# Varying a minibinder against a YbjN domain protein

The target is a YbjN domain-containing protein from an Oscillospiraceae bacterium, and the sequence used here may be just one domain of it. Its binding site spans several strands, their neighbouring loops and a short stretch of helix.

Target sequence: MLNTCAELFVENLKSKNLNFECGTTKSGDSVVEFPYSGKVAKMFFGGNDGGYLSIYVVYERVPEDKLSDVIFACNELNCRYKWVTFYVDSDNDVVLHDDAILSVSNAADEAFELLVRILKIGDEVKPDIMRAIYA

The starting 78-residue minibinder: GLYFHPIGKSIEEHIGYIEKHIAEVRGKVADTQEILKNPGLKPLVRAHFQNNLASHQADLADFLEELAEAKEELARAQ

A model of the two together, with the target as the first chain:
């Protein structure tokens, strides 16, 4: 069963005819998974009413021999962007990450606006990430 | 990492998802351990894979606990 903020967000997605999948973690967080351009945004709604939102966009797999270059590029991007962090995760994927605190009254709209923002930043930084992996 | 289970599944289906995740993370542990055998890894790269290994081992422990709980629940339902 989805928590309150996740449910409100999901109803917003349904009203927009957008596809998604739902789940839960062992700790009881509600999860909404949103497909975008062959990638996936994972949105974790935790805490009271699901108001602690964490968004992860798994972006690109990094070859072992490029890890140092990509980690450096992520550091440079972190210096440029205030509202999104960039890192290489334990699966060696470049991940974009954002956290927010929602209220029940704005959860549907705010979660959607934050999703759109992180996806737009992902599109904007794609050349930097691809240069680090493939140049 | 970013693991979760779909909503609305039977306890048997849920166990199946947990077992799938365990198999995946065991593979990641083994792969990461193999990478760390290379004495030529630069310090930053070695630290990255050491952290990966710790993360995968923590995930594995969590999934094994979750599996035990799910199997106990199934046994009570029978």
């Amino acid at each position: 069963m989805l928590n309150t903020c996740a449910e409100l967000f999901v109803e917003n997605l349904k009203s927009k005819n957008l596809n998604f999948e739902c789940g839960t973690t062992k700790s009881g967080d509600s999860v909404v998974e949103f497909p975008y351009s062959g990638k996936v945004a994972k949105m974790f709604f935790g805490g009271n009413d699901g108001g602690y939102l964490s968004i992860y966009v798994v972006y690109e797999r990094v070859p072992e021999d490029k890890l140092s270059d990509v980690i450096f590029a992520c550091n440079e991007l972190n210096c440029r962007y205030k509202w999104v962090t960039f890192y290489v995760d334990s699966d060696n994927d470049v991940v974009l990450h954002d956290d927010a605190i929602l209220s029940v009254s704005n959860a549907a709209d705010e979660a959607f606006e934050l999703l759109v923002r992180i996806l737009k930043i992902g599109d904007e930084v794609k050349p930097d990430i691809m240069r680090a992996i493939y140049a | 990492g970013l693991y979760f289970h779909p909503i609305g599944k039977s306890i048997e289906e849920h166990i199946g998802y947990i077992e799938k995740h365990i198999a995946e993370v065991r593979g990641k542990v083994a792969d990461t351990q193999e990478i760390l055998k290379n004495p030529g890894l630069k310090p930053l790269v070695r630290a990255h894979f050491q952290n990966n290994l710790a993360s995968h081992q923590a995930d594995l422990a969590d999934f094994l606990e979750e599996l035990a709980e799910a199997k106990e629940e199934l046994a009570r339902a029978q």

The binder met this site with its N-terminal loop and two helices. All structures and binding outcomes here are predictions, with no experimental measurements behind them. Each variant was made from, and compared with, the best design so far, called the reference.

## H48->Y and F49->K

Both positions lay in the binder's second helix. H48 rested against target L67 and V88 and hydrogen-bonded to N92, while F49 contacted target E64, L67 and N92.

What the pair did was reduce predicted binding. The variant could not be placed reliably on the target. Tyrosine may have crowded the histidine's niche, or lysine may have covered target L67 poorly.

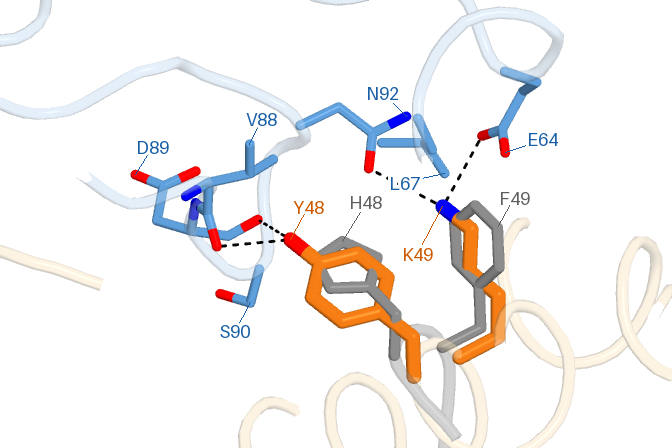
H48->Y and F49->K near target E64, L67, V88 and N92, with old side chains gray, new ones orange and target residues blue. Only one of the repeated predictions is pictured each time, with dashes for its possible hydrogen bonds; the text goes by what most predictions agree on, which may be fewer bonds.

## G1->L and L41->I

These binder loop residues were peripheral: G1 grazed target S90 and D91, and L41 grazed target E64.

The result: predicted binding deteriorated sharply, and no dependable binding arrangement emerged. Such faint original contacts do not explain so large a loss.

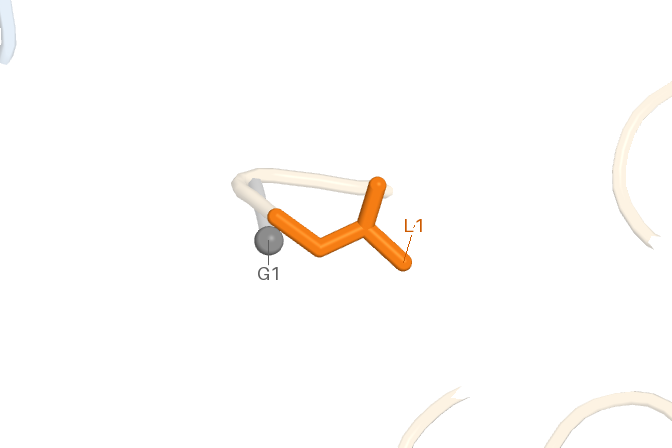
G1->L, with no target residue close enough to draw.

## F4->D and I7->S

In the binder's N-terminal loop, F4 lay against target G23, V31 and E33, and I7 against target L2, C22, G23 and T24.

Together the changes were a large loss for predicted binding. The model found no convincing complex. Two hydrophobic side chains had become small and polar, probably sacrificing packing, and aspartate may also have repelled target E33.

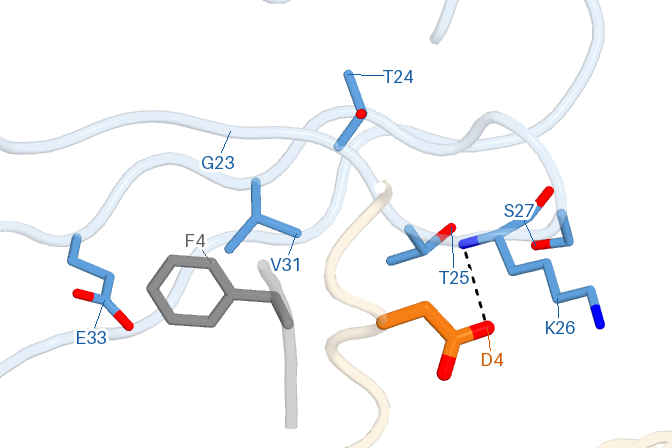
F4->D beside target G23, T24, V31 and E33.

## I7->S and L44->Q

Binder I7 covered target L2 and the strand from C22 to T24, while L44, in the second helix, only brushed target S68.

Judged against the reference, this variant's predicted hold was far looser, and its placement was uncertain. A second poor result with I7->S suggested that position 7 needs hydrophobic bulk, although serine was never tested there alone.

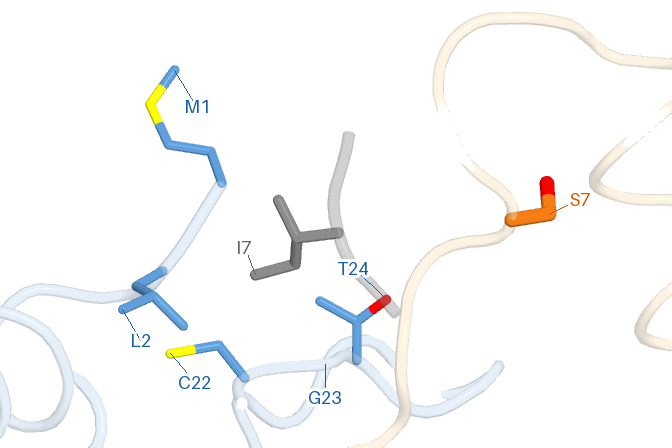
I7->S laid onto the earlier design's pose, near target M1, L2, C22, G23 and T24.

## E66->D

Binder E66, in the second helix, leaned against target K26.

Shortening this side chain reduced predicted binding. D66 kept the contact and even formed a salt bridge with target K26, so the contacts do not explain the decline.

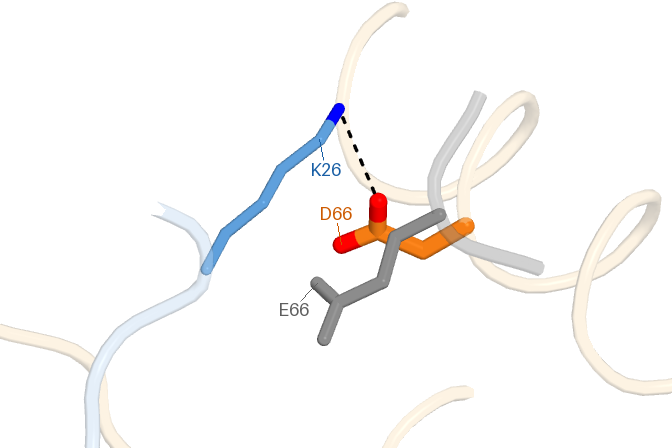
E66->D next to target K26.

## V45->L

Binder V45, also in the second helix, made only glancing contact with target L67 and S68.

The outcome for V45->L: predicted binding fell steeply. No reliable pose remained to inspect, but the longer leucine may have lacked room against the target's helix.

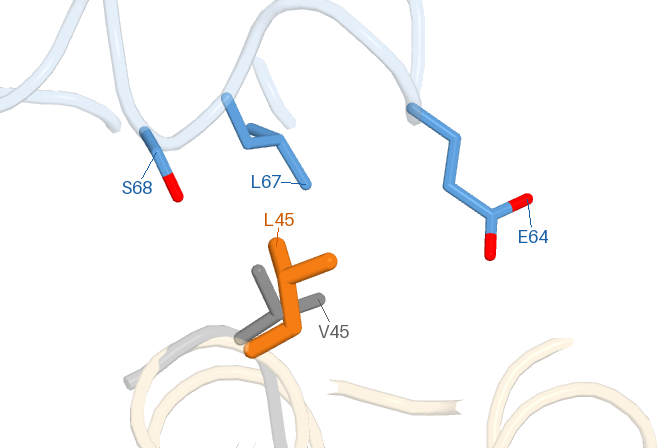
V45->L laid onto the earlier design's pose, near target E64, L67 and S68.

## F4->W and S55->V

Binder F4 sat on target G23, V31 and E33. S55, in the second helix, just reached target S90.

The pair was a gain for predicted binding and became the reference. W4 kept those contacts, added target C22 and T25, and hydrogen-bonded to E33, while V55 settled against target S90. Elsewhere, binder V45 engaged target L67, but a backbone hydrogen bond from binder L2 to target K42 and a salt bridge from binder E65 to target K26 disappeared. Better packing at either changed position could account for the gain.

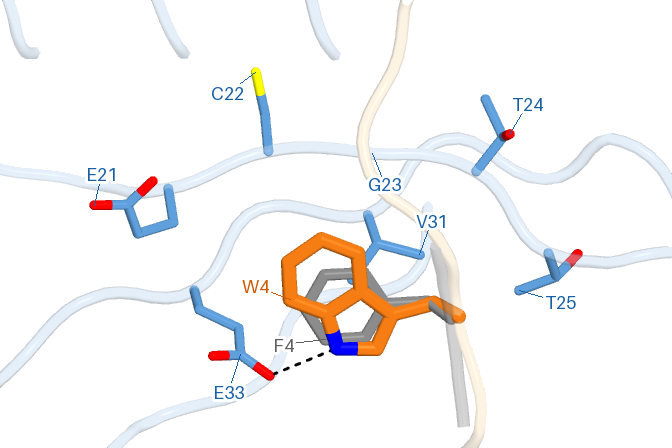
F4->W among target E21, C22, G23, T25, V31 and E33.

## I35->K

Binder I35, in the first helix, lightly touched target E64.

Against the reference, the variant's predicted hold was firmer, and K35 was carried forward. The lysine only skimmed target E64 and N92. Binder E65 regained its salt bridge to target K26, and W4 lost target T25. A positive charge plausibly suited the nearby glutamate better than isoleucine did, although no salt bridge joined them in this model.

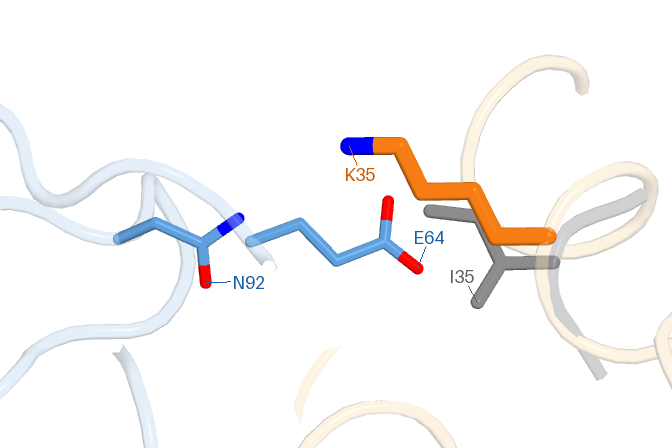
I35->K near target E64 and N92.

## H5->M and D62->I

Binder H5 made a backbone-to-backbone hydrogen bond with target T24. D62, in the second helix, grazed target K26.

What these changes did was greatly reduce predicted binding. The binder took a different pose, with M5 lacking a stable partner and I62 brushing target V116. Methionine may have unsettled the loop, or removing a negative charge near target K26 may have mattered.

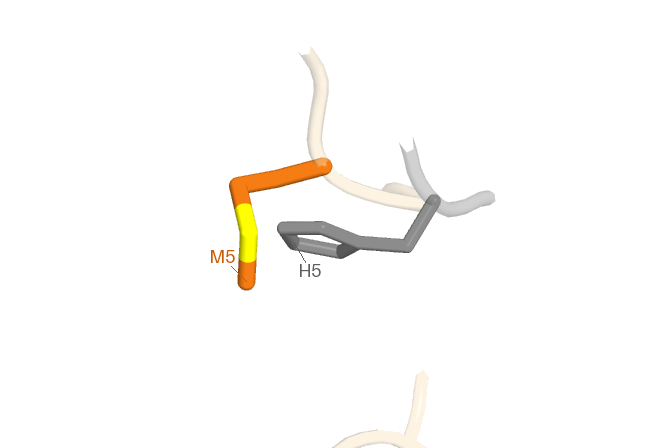
H5->M with the old binder laid onto the new pose and no target residue close enough to draw.

## H5->R and F49->L

Binder H5 paired with the backbone of target T24, and F49 covered target E64 and L67.

The result: predicted binding deteriorated. R5 preserved the backbone bond and binder I7 gained one with target C22, but L49 scarcely reached target E64 and binder L2 lost target K42. Reduced coverage of target L67 is a plausible cause, though arginine may have contributed.

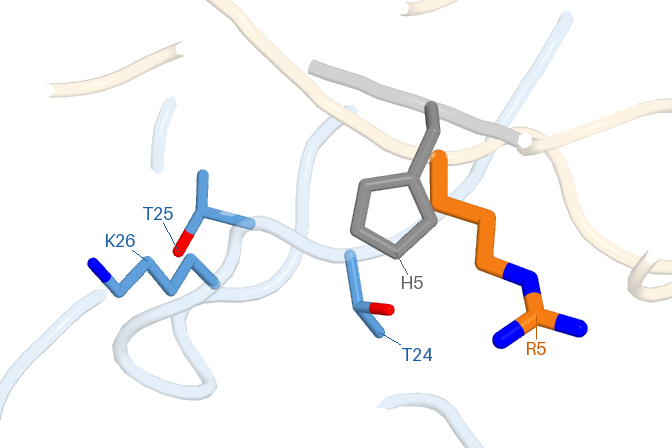
H5->R alongside target T24, T25 and K26.

## W4->F

Binder W4 contacted target E21, C22, G23, V31 and E33, with a hydrogen bond to E33.

Restoring phenylalanine was roughly neutral for predicted binding, and the reference kept W4. F4 still covered target G23, V31 and E33, while binder L2 recovered its hydrogen bond to target K42. Either aromatic ring apparently sufficed, which hints that S55->V contributed to the earlier gain.

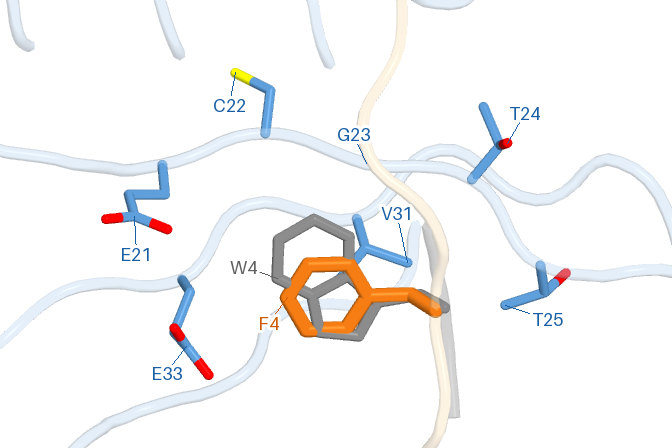
W4->F among target E21, C22, G23, V31 and E33.

## H5->R and H48->V

Binder H5 bonded to the backbone of target T24. H48 nestled against target L67 and V88 and hydrogen-bonded to N92.

Compared with the reference, the modelled hold was far looser. R5 again kept the backbone bond, whereas V48 lost the hydrogen bond and only grazed target L67, I71 and N92. Valine was probably too short and nonpolar to replace histidine, although its effect was not isolated.

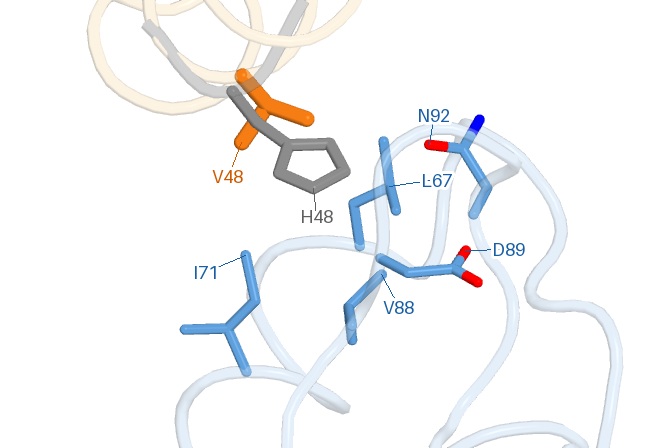
H48->V near target L67, I71, V88 and N92.

## K42->T and N52->H

Binder K42, in the loop between the helices, brushed target S68. N52, in the second helix, lay against target S90 and hydrogen-bonded to its backbone and to target N92.

These changes cut predicted binding severely. T42 stayed peripheral. H52 bonded to the backbones of target D89 and S90 but lost N92. Its larger ring may have fitted this target loop awkwardly despite those bonds, or threonine may have disturbed the binder's own loop.

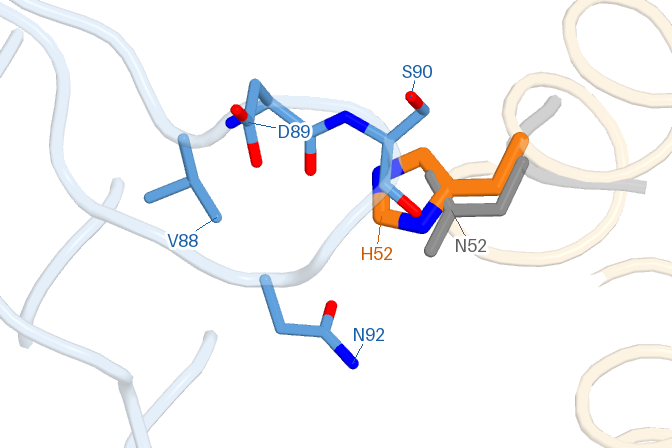
N52->H beside target V88, D89, S90 and N92.

## Y3->A and K42->R

Both binder loop residues made only marginal contact, Y3 with target T25 and K42 with target S68.

The outcome: predicted binding dropped far below the reference. The replacements also stayed marginal, but binder L2 lost target K42 and Y56, and W4 traded target E21 for T25. One reading is that Y3 helped position its neighbours.

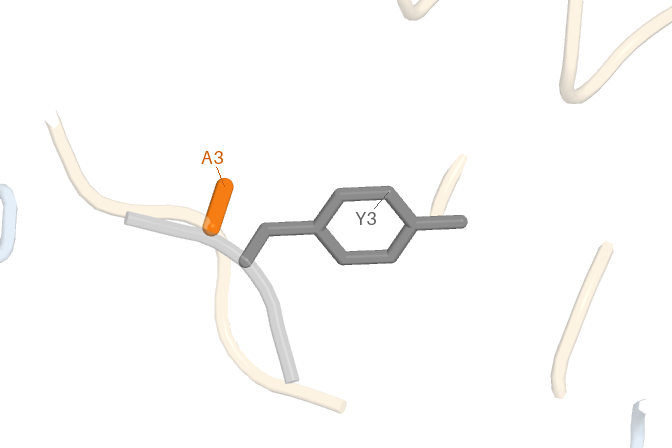
Y3->A, with no target residue near enough to show.

## P6->L

Binder P6, in the N-terminal loop, skimmed target C22 and G23.

P6->L was a large loss for predicted binding. Leucine made only faint contacts with target E21 through G23, while binder L2 lost target K42 and binder E65 lost its salt bridge. Proline restricts backbone motion, so its likely role was to hold the loop in shape.

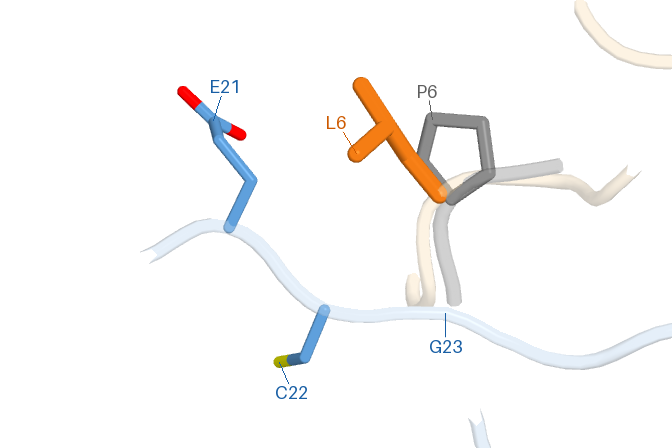
P6->L next to target E21, C22 and G23.

## P6->G and K35->Y

Binder P6 lightly touched target C22 and G23, as K35 did target E64 and N92.

Judged against the reference, the predicted grip was much looser, with no trustworthy pose. Flexible glycine may have relaxed the loop, while tyrosine removed the positive charge near target E64. Either could have been costly.

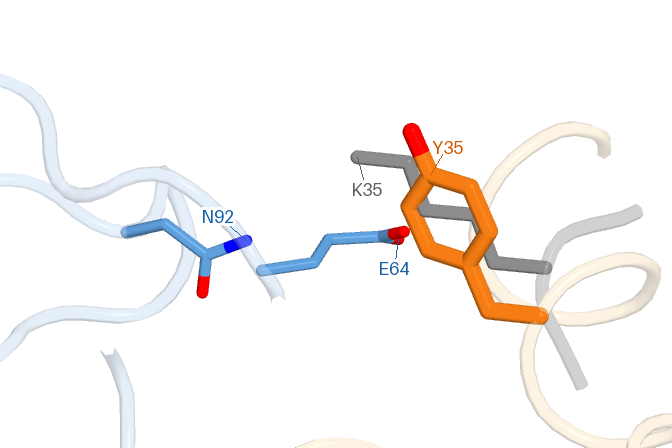
K35->Y near target E64 and N92.

## I7->F and F49->N

Binder I7 rested on target L2, G23 and T24, and F49 on target E64 and L67.

The changes left predicted binding about where it was, and neither was kept. F7 additionally reached target M1 and C22. N49 gave up the packing but hydrogen-bonded to target E64, which also formed a salt bridge with binder K35. These additions may have offset the lost ring at position 49.

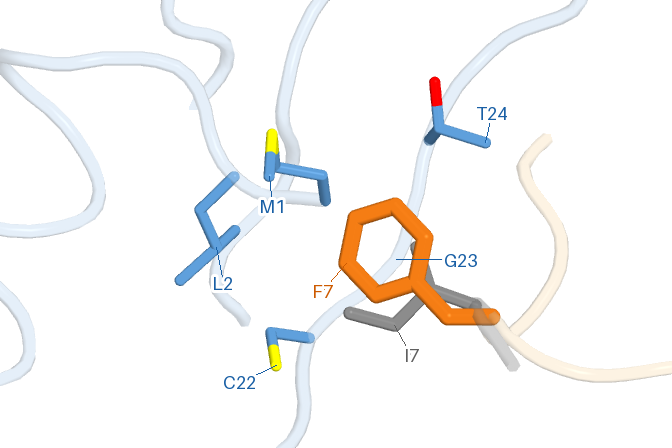
I7->F among target M1, L2, C22, G23 and T24.

## W4->S

Binder W4 spread across target E21, C22, G23, V31 and E33.

The result for W4->S: predicted binding deteriorated greatly. Serine found no lasting contact, and the backbone bond between binder H5 and target T24 vanished too. Since phenylalanine had been tolerated, a large ring here probably anchored the surrounding loop.

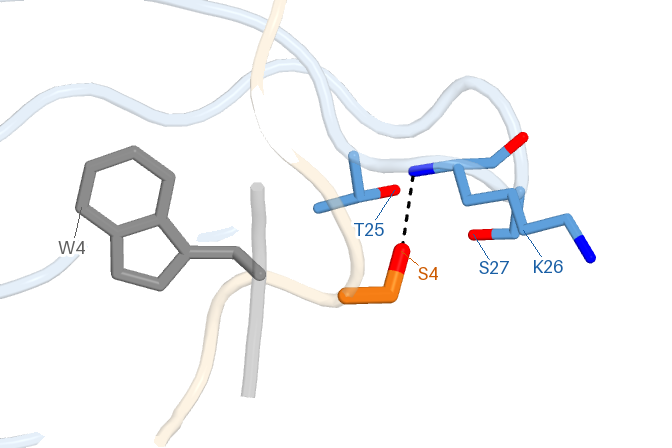
W4->S with the old binder laid onto the new pose, near target T25, K26 and S27.

## G8->P and N52->S

Binder G8, in the N-terminal loop, had no consistent target contact. N52 hydrogen-bonded to target N92 and the backbone of S90.

The pair was a gain for predicted binding and was kept. P8 grazed target T24, and S52 lay against target S90 without either hydrogen bond. Binder K35 gained a salt bridge with target E64, while I7 lost target L2. Proline may have stiffened the loop, or the smaller serine may have let the helix settle, but their effects cannot be separated.

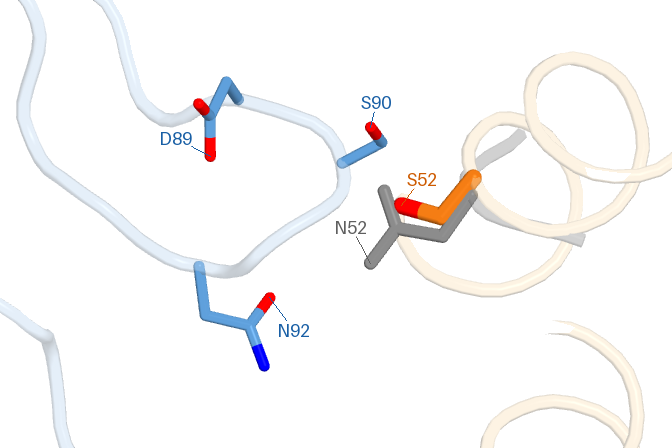
N52->S beside target D89, S90 and N92.

## What this target wants from a binder

The best design carried F4->W, G8->P, I35->K, N52->S and S55->V. Its predicted binding was far better than the start's, and its interface was modelled with confidence.

Final sequence: GLYWHPIPKSIEEHIGYIEKHIAEVRGKVADTQEKLKNPGLKPLVRAHFQNSLAVHQADLADFLEELAEAKEELARAQ

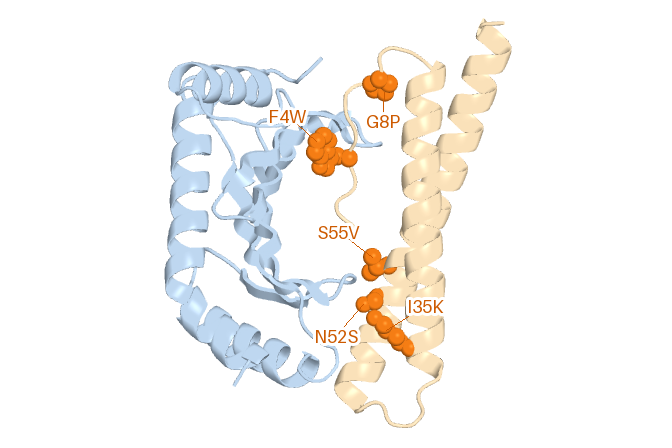
The final complex, with the target pale blue, the binder pale orange and side chains that differ from the start as orange spheres.

The predictions favor a well-shaped, hydrophobic N-terminal loop against the target's strands. Binder L2 covered target K42, F44 and Y56, and the backbone at position 5 paired with target T24. Position 4 did best with tryptophan or phenylalanine over target G23, V31 and E33, and position 7 with a bulky hydrophobic residue. Proline was favored at 6 and may also help at 8.

In the second helix, they favor compact V45 against target L67, and H48 for both packing and hydrogen bonding near target V88 and N92. F49 covered target E64 and L67, though asparagine was tolerated alongside I7->F. Binder S52, V55 and H56 surrounded target S90. Complementary charges completed the interface, with binder K28 at target D91, K35 at target E64 and E66 at target K26.

The predictions argue against a small polar residue at binder position 4, leucine at 6 or 45, and aspartate at 66. Less certainly, because the changes came in pairs, they also disfavor serine at 7, histidine at 52 and replacing Y3 or H48.